# Design review: a nanobody against Desulfuromonas acylphosphatase

The target is acylphosphatase from Desulfuromonas, a small enzyme that cleaves acyl phosphates; the chain used here may be one domain of it. The binder is a nanobody. No binding was ever measured: every pose and every effect described below is the output of a structure prediction model. Residue numbers run sequentially along each chain, so the nanobody's do not follow an antibody numbering scheme.

Target sequence: MNLIRATLRISGRVQGVGYRNFVQQSATSFALTGWARNCTDGDVEVVVEGEEGDIRHLINCCQQGPSRAQVDKVNMSLSAHTGEFGSFSIRY

Starting design: QVQLQESGGGLVQAGGSLRLSCAASGNILSIWLWGWYRQAPGKEREFVASISDGGSTNYADSVKGRFTISRDNAKNTVYLQMNSLKPEDTAVYYCAVLTVVSEERYELESYWGQGTQVTVSS

Here is the predicted structure of the unmutated complex.
Amino acid sequence: MNLIRATLRISGRVQGVGYRNFVQQSATSFALTGWARNCTDGDVEVVVEGEEGDIRHLINCCQQGPSRAQVDKVNMSLSAHTGEFGSFSIRY
Amino acid sequence: QVQLQESGGGLVQAGGSLRLSCAASGNILSIWLWGWYRQAPGKEREFVASISDGGSTNYADSVKGRFTISRDNAKNTVYLQMNSLKPEDTAVYYCAVLTVVSEERYELESYWGQGTQVTVSS
Repeated sequence: MNLIRATLRISGRVQGVGYRNFVQQSATSFALTGWARNCTDGDVEVVVEGEEGDIRHLINCCQQGPSRAQVDKVNMSLSAHTGEFGSFSIRY
Repeated sequence: QVQLQESGGGLVQAGGSLRLSCAASGNILSIWLWGWYRQAPGKEREFVASISDGGSTNYADSVKGRFTISRDNAKNTVYLQMNSLKPEDTAVYYCAVLTVVSEERYELESYWGQGTQVTVSS
């Protein structure tokens, strides 16, 4: 088991298309914790913690996005798992 | 900068096989995750398969048992072997990578290929 944190910045047509809810549903299904929020520049930011294999599955979902989304780019950084989150939430 | 070059698409009869390739070039430190996605006309982009730097694979349910992802690290190339092709596999197939851009900060960035057309006739 390799617990990590990933911080993602997703660019494209990703706001107003159900993207954060899609990410929350996907993350919850993998038992991942963290949050997703809309950024003022039109990007979505995701902070997620959990098992590395499950995070890789989430990243596949993030690249796909929901049907109305167009994902152009993902920037990511990896860091140490903190255990600070109890669930996966949407931040406003 | 990373460039992805896809090849191997084409026209094939139902039940046939194709092998897609995607070669990465440019200023590459390492590739953390390779992925294949597809998009049919009038439909959303769909995840097909992925392979990690450690060799772990993941497949969409619609292609399990028919498609195999593999890679050649020495050539910075990922492959998608597609067997038992069906008309519903018809799509533009895109290669995507998540590549390390800063080892110092553990930062990664995604890149997409331009896509290769796969057409499966009945």

The starting nanobody sits on a helix and a neighbouring strand of the target. The helix supplies R56, H57, I59, N60, Q63 and Q64; the strand runs from V71 to S79. CDR3 lies along that strand, pairing backbone to backbone at V74, M76 and L78 through its own S110, L108 and Y106. Beside these, L98 packs on I59 and M76, and E109 forms a salt bridge with K73. CDR1 places W32 over R56, I59, M76 and L78. CDR2 faces the helix, where D53 forms a salt bridge with R56, S50 hydrogen-bonds to N60, and N58 rests on H57. Framework residues Y37, E44, R45, F47 and W112 fill in around Q63, Q64 and S67.

## S52D

S52 is a CDR2 residue, and its change to aspartate is predicted to be deleterious. In the starting design, S52 packs on target R56. D52 loses that contact and only comes near N60, while W32 gives up its backbone hydrogen bond to R56. An acid near an arginine looks sensible on charge alone, but here no salt bridge forms, which may be why the mutation brings no gain. The starting design remains the current lead.

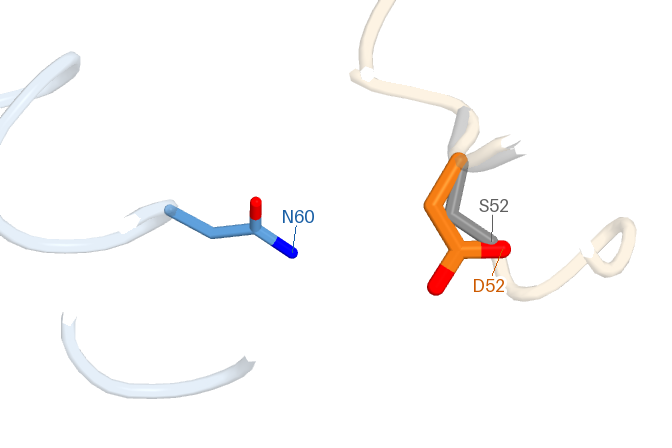
S52D in CDR2, with the old side chain in gray, the new one in orange and target residue N60 in blue. The close-ups each come from a single predicted structure, whose polar contacts are dashed; some don't hold up in repeat predictions, and the text doesn't count them.

## E109Q

Replacing E109 in CDR3 with glutamine is expected to hurt. E109 packs on target K73 and forms a salt bridge with it. Q109 keeps the packing but has no charge, so the salt bridge goes. The likely reason is that this lysine favors a full negative charge over a merely polar partner. The lead is unchanged.

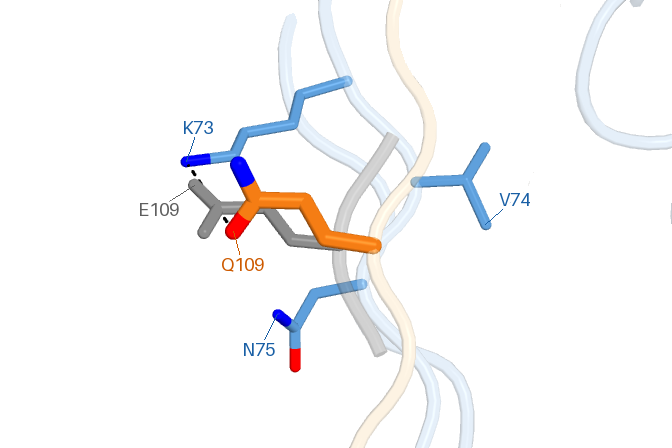
E109Q beside target residues K73, V74 and N75.

## L98F

This CDR3 mutation, leucine to phenylalanine, is predicted to be beneficial. L98 packs on I59 and M76 of the target; F98 keeps both and also reaches Q63 and V74. The larger aromatic side chain probably covers more of the greasy surface between helix and strand. L98F is carried forward, and the variant becomes the current lead.

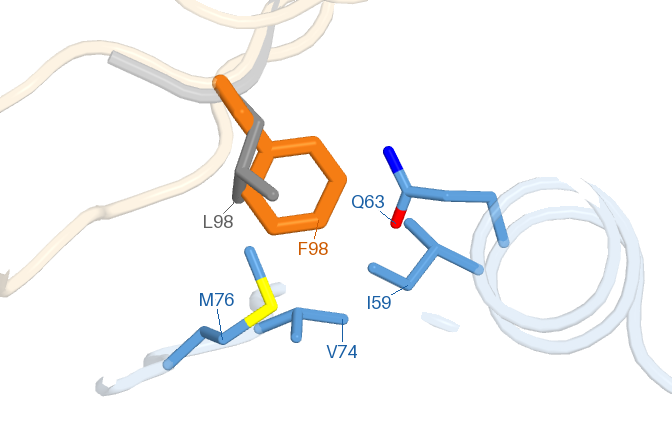
L98F beside target residues I59, Q63, V74 and M76.

## S52T

With threonine at position 52, the variant is expected to be much weaker. T52 still packs on target R56, as S52 does, and no other contact is seen to change. The added methyl group is small, and the contacts do not explain so large a predicted loss. S52 stays in the lead.

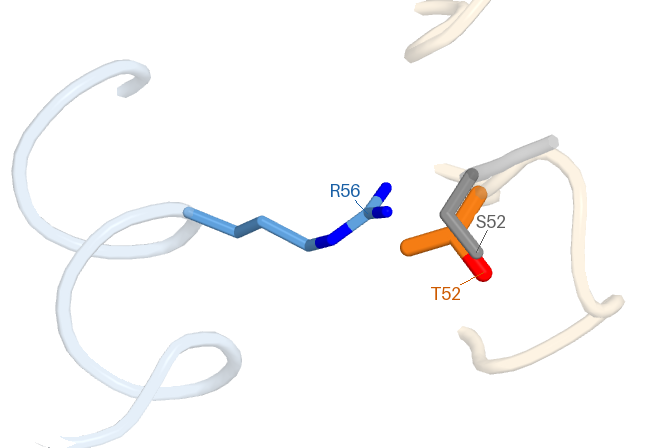
S52T beside target residue R56.

## S50N

Asparagine in place of S50, in CDR2, is predicted to be strongly deleterious. The hydrogen bond to target N60 survives the change, so the trouble seems to lie around it: F47 no longer packs on N60, Y37 no longer packs on Q63, and E44 loses its hydrogen bond to the backbone of S67. Asparagine is bulkier than serine, and it may be crowding its neighbours. The lead keeps S50.

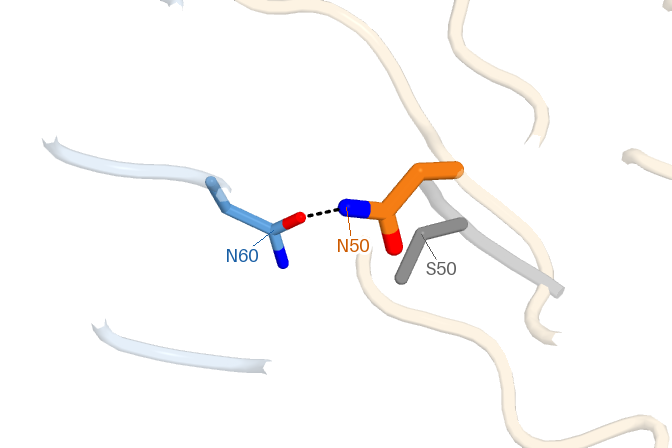
S50N beside target residue N60.

## E109Q, on the F98 lead

The glutamine mutation is now made in the presence of F98, and again it is expected to hurt. The contacts tell the same story as before: Q109 packs on target K73, but the salt bridge made by E109 is absent. F98 does not appear to compensate for the missing charge. E109 stays.

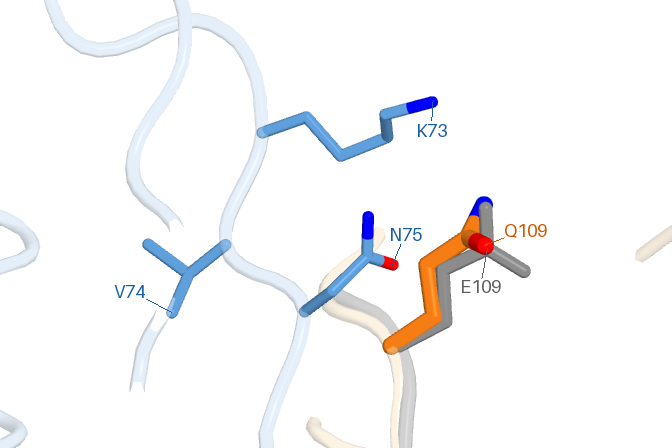
E109Q on the F98 lead, beside target residues K73, V74 and N75.

## Y106P

Proline at position 106 of CDR3 is predicted to be highly deleterious. Y106 packs on target L78 and pairs with it backbone to backbone; P106 makes no lasting contact with the target at all. Proline is rigid and lacks the backbone N–H of other residues, so it is probably a poor fit for a segment that pairs with a strand. The current lead retains Y106.

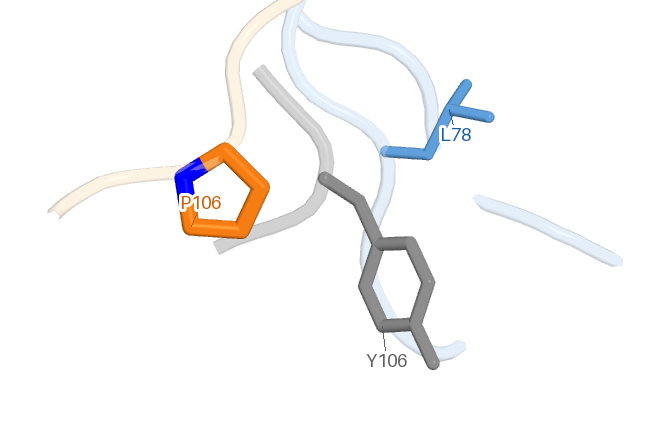
Y106P beside target residue L78.

## D53L, L108R and S110V

This variant combines a CDR2 mutation with two in CDR3, and together they are expected to hurt badly. In the lead, D53 forms a salt bridge with target R56, L108 packs on M76 and L78, and S110 bonds to K73 and V74. The model does not settle on a placement for the new residues, so no replacement contacts can be read. Removing an acid that faces an arginine and putting a charge where leucine meets greasy residues are both plausible causes, but the mutations cannot be separated. None is kept.

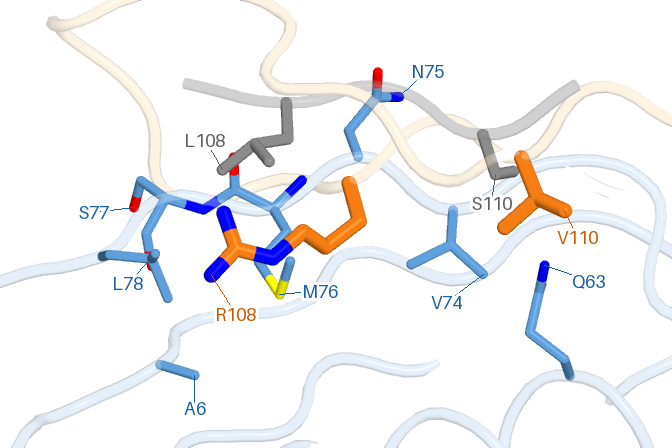
L108R and S110V beside target residues A6, Q63, V74, N75, M76, S77 and L78.

## F98W

Going from phenylalanine to the still larger tryptophan at position 98 is predicted to be deleterious. W98 holds on to I59, V74 and M76 of the target but loses Q63. Nearby, E109 shifts from K73 to N75, breaking its salt bridge, and S110 loses its backbone pairing with V74. Tryptophan is probably too big for this spot and disturbs the rest of the loop. F98 remains.

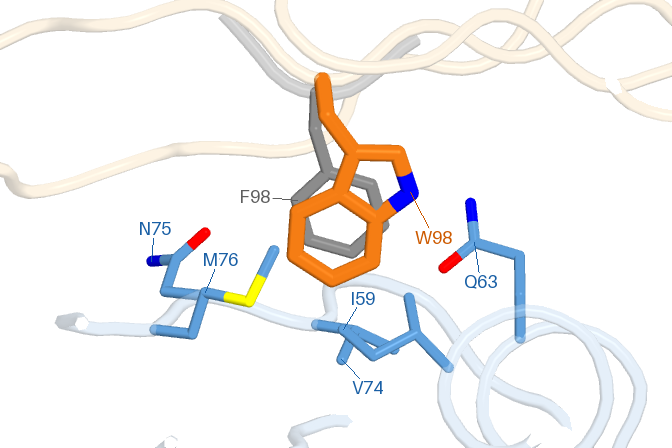
F98W beside target residues I59, Q63, V74, N75 and M76.

## E107V

Valine at position 107 of CDR3 is expected to weaken the design severely. Both E107 and V107 only graze target M76 and S77, so the direct contacts hardly differ. Elsewhere, R45 gains a hydrogen bond to the backbone of V71 while E44 loses one to the backbone of S67. None of this accounts for the size of the predicted drop, and the reason stays open. The lead keeps E107.

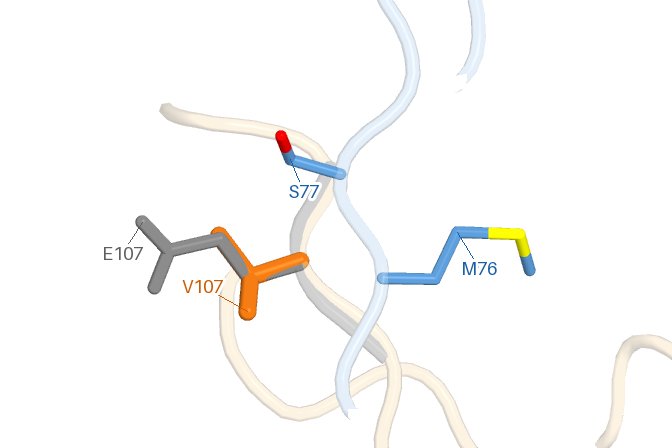
E107V beside target residues M76 and S77.

## E109Y

Tyrosine at position 109 is predicted to be strongly deleterious. Y109 leaves target K73 altogether and packs on N75 instead, so both the salt bridge and the packing of E109 are gone. As with glutamine here, the lost negative charge is the likeliest reason. E109 is retained.

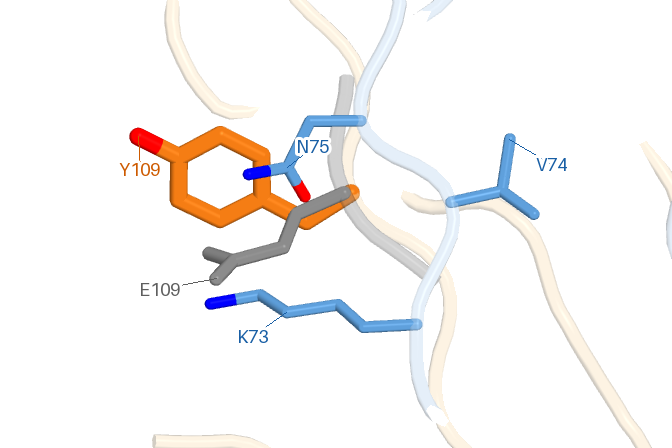
E109Y beside target residues K73, V74 and N75.

## Y106K, E107N and S110L

Three CDR3 mutations are made together, and the variant is expected to be far worse than the lead. Y106 and S110 normally pair with the target strand at L78 and V74, with E107 at the edge between them. The model gives no dependable position for K106, N107 or L110, so their contacts cannot be compared. Nor can the harm be assigned to any one of them. The lead stands.

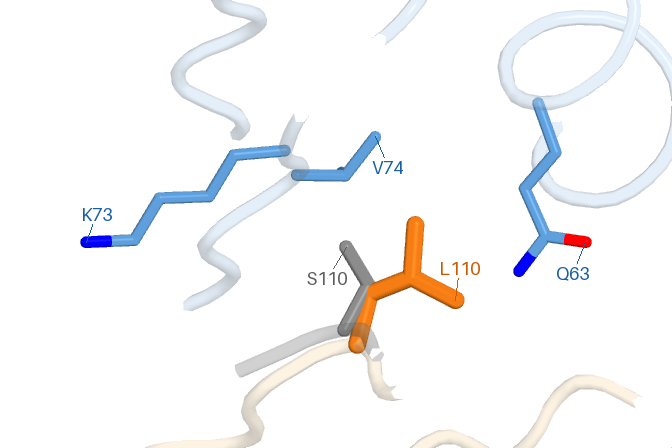
S110L beside target residues Q63, K73 and V74.

## Y106R

Arginine at position 106 is predicted to be beneficial. R106 does what Y106 did: it pairs with target L78 through the backbone and packs on the same residue. The listed contacts therefore do not explain the gain, though they do show that the aromatic ring is not required here. Y106R is carried forward, giving a current lead with F98 and R106.

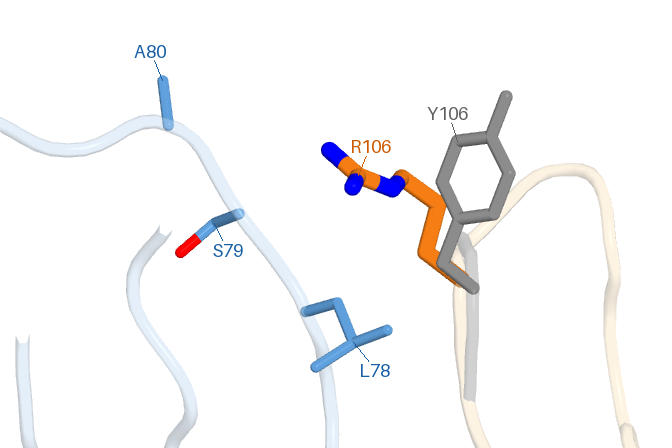
Y106R beside target residues L78, S79 and A80.

## S110G

Trimming S110 to glycine is expected to hurt. G110 keeps its backbone hydrogen bonds to target K73 and V74, but the side chain's own hydrogen bond to the backbone of V74 disappears, as does the packing there. The small polar side chain of serine probably earns its place. S110 stays in the lead.

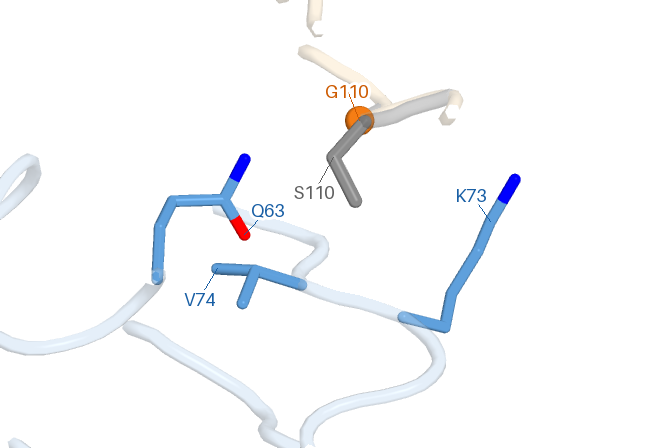
S110G beside target residues Q63, K73 and V74.

## S52D, on the F98 and R106 lead

Aspartate at position 52, now tested on the newer lead, is again predicted to be deleterious. D52 finds no stable partner on the target, whereas S52 packs on R56. W32 once more loses its backbone hydrogen bond to R56, and F47 moves from N60 to Q64. The new charge is apparently still not engaged by the arginine. S52 is kept.

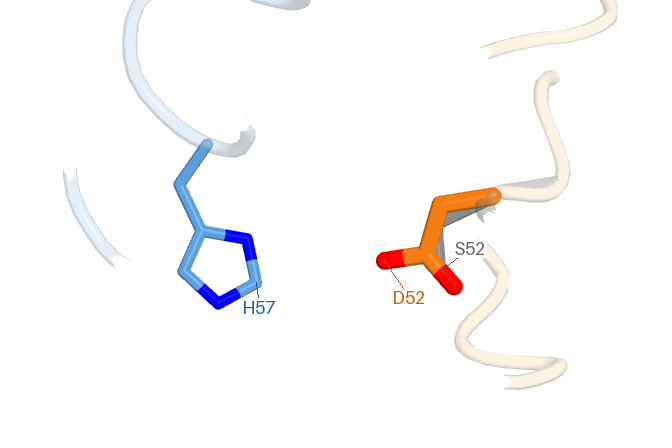
S52D on the F98 and R106 lead, beside target residue H57.

## D53E, R105M and R106Y

One CDR2 mutation joins two in CDR3, the last of which restores the original tyrosine. The combination is expected to hurt severely. E53 has the same charge as D53 but a longer side chain, and it fails to hold the salt bridge with target R56. M105 only skims L78, and Y106 repeats the contacts of R106. The lost salt bridge is a reasonable suspect, though the variant does not isolate it. The lead is unchanged.

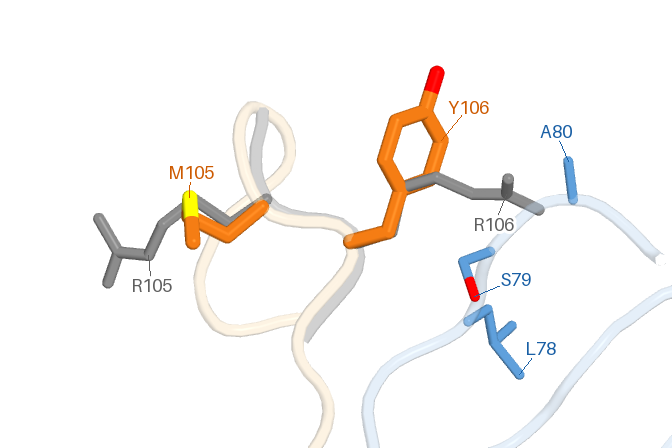
R106Y and R105M beside target residues L78, S79 and A80.

## S30R, L33F and F98V

Two CDR1 mutations and one in CDR3 make up this variant, which is predicted to be strongly deleterious. R30, like S30, has no stable target contact. F33 packs on R56 and I59, but V98 keeps only M76 from the set F98 covers, and W32 drops its backbone hydrogen bond to R56 as it turns toward E52. Valine is likely too small for position 98, although the three changes cannot be told apart. All are dropped.

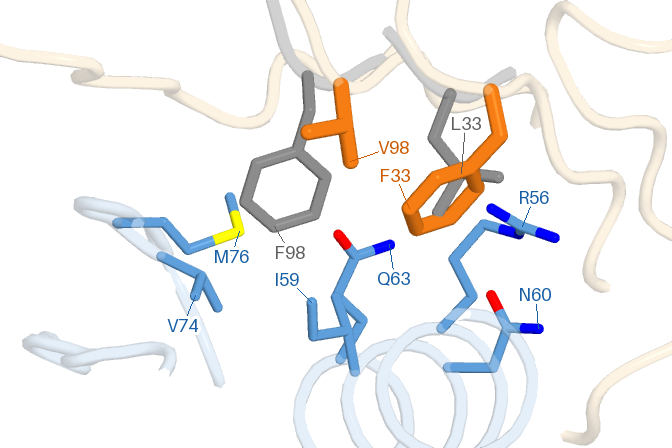
F98V and L33F beside target residues R56, I59, N60, Q63, V74 and M76.

## L33Q, S52D and N58E

One CDR1 mutation is paired with two in CDR2, and the set is predicted to be beneficial. L33 merely brushes the target helix, while Q33 hydrogen-bonds to R56 and N60. D52 now forms a salt bridge with R56, and E58 keeps the hydrogen bond of N58 to H57 while adding one to N60. Polar and acidic side chains plausibly suit this basic, polar stretch of helix, but the gain belongs to the trio, not to any single member. All three are carried forward.

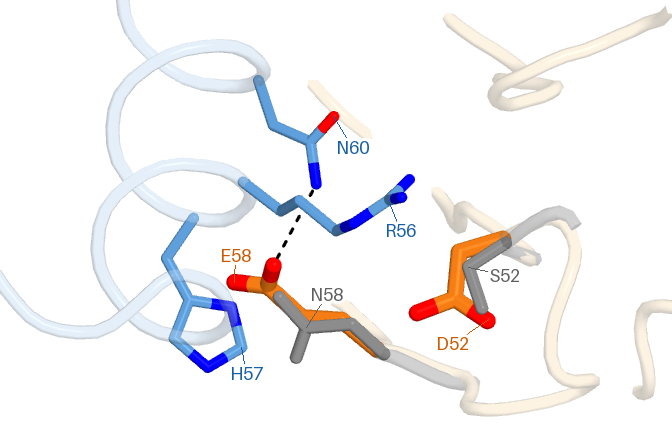
N58E and S52D beside target residues R56, H57 and N60.

## The final design

The last lead is the best design overall. It carries L33Q, S52D, N58E, L98F and Y106R, and is expected to bind far better than the starting design.

Final design: QVQLQESGGGLVQAGGSLRLSCAASGNILSIWQWGWYRQAPGKEREFVASIDDGGSTEYADSVKGRFTISRDNAKNTVYLQMNSLKPEDTAVYYCAVFTVVSEERRELESYWGQGTQVTVSS

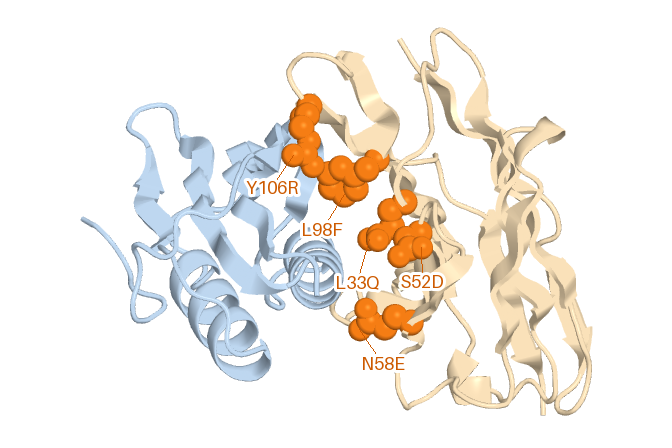
The whole final complex, with the target in pale blue, the binder in pale orange and the side chains that differ from the start as orange spheres.

## What this target wants from a binder

The predictions favor a binder that treats the two halves of this site differently. Against the strand, CDR3 should keep its backbone pairing at V74, M76 and L78. Position 98 wants a mid-sized aromatic: phenylalanine is favored over leucine and over tryptophan, and valine appears only in a losing combination. Position 109 needs a negative charge for K73, since neither glutamine nor tyrosine serves. Serine suits position 110, where glycine is predicted to be worse; valine and leucine fail there too, but only alongside other changes. At position 106 arginine is favored over tyrosine for reasons the contacts do not reveal, and proline is best avoided. E107 is best left alone, even though its role is unclear.

Against the helix, the aim is to engage R56, H57 and N60 with polar and acidic side chains. D53 and its salt bridge with R56 are worth preserving, though its replacements were tried only in combinations. Position 50 favors small serine over asparagine. Position 52 depends on its surroundings: aspartate is predicted to hurt alone, yet belongs to the favored trio with Q33 and E58, where it does reach R56. Threonine there is a poor choice. An acid placed near R56 is no guarantee of a salt bridge, so its neighbours deserve as much attention as the acid itself.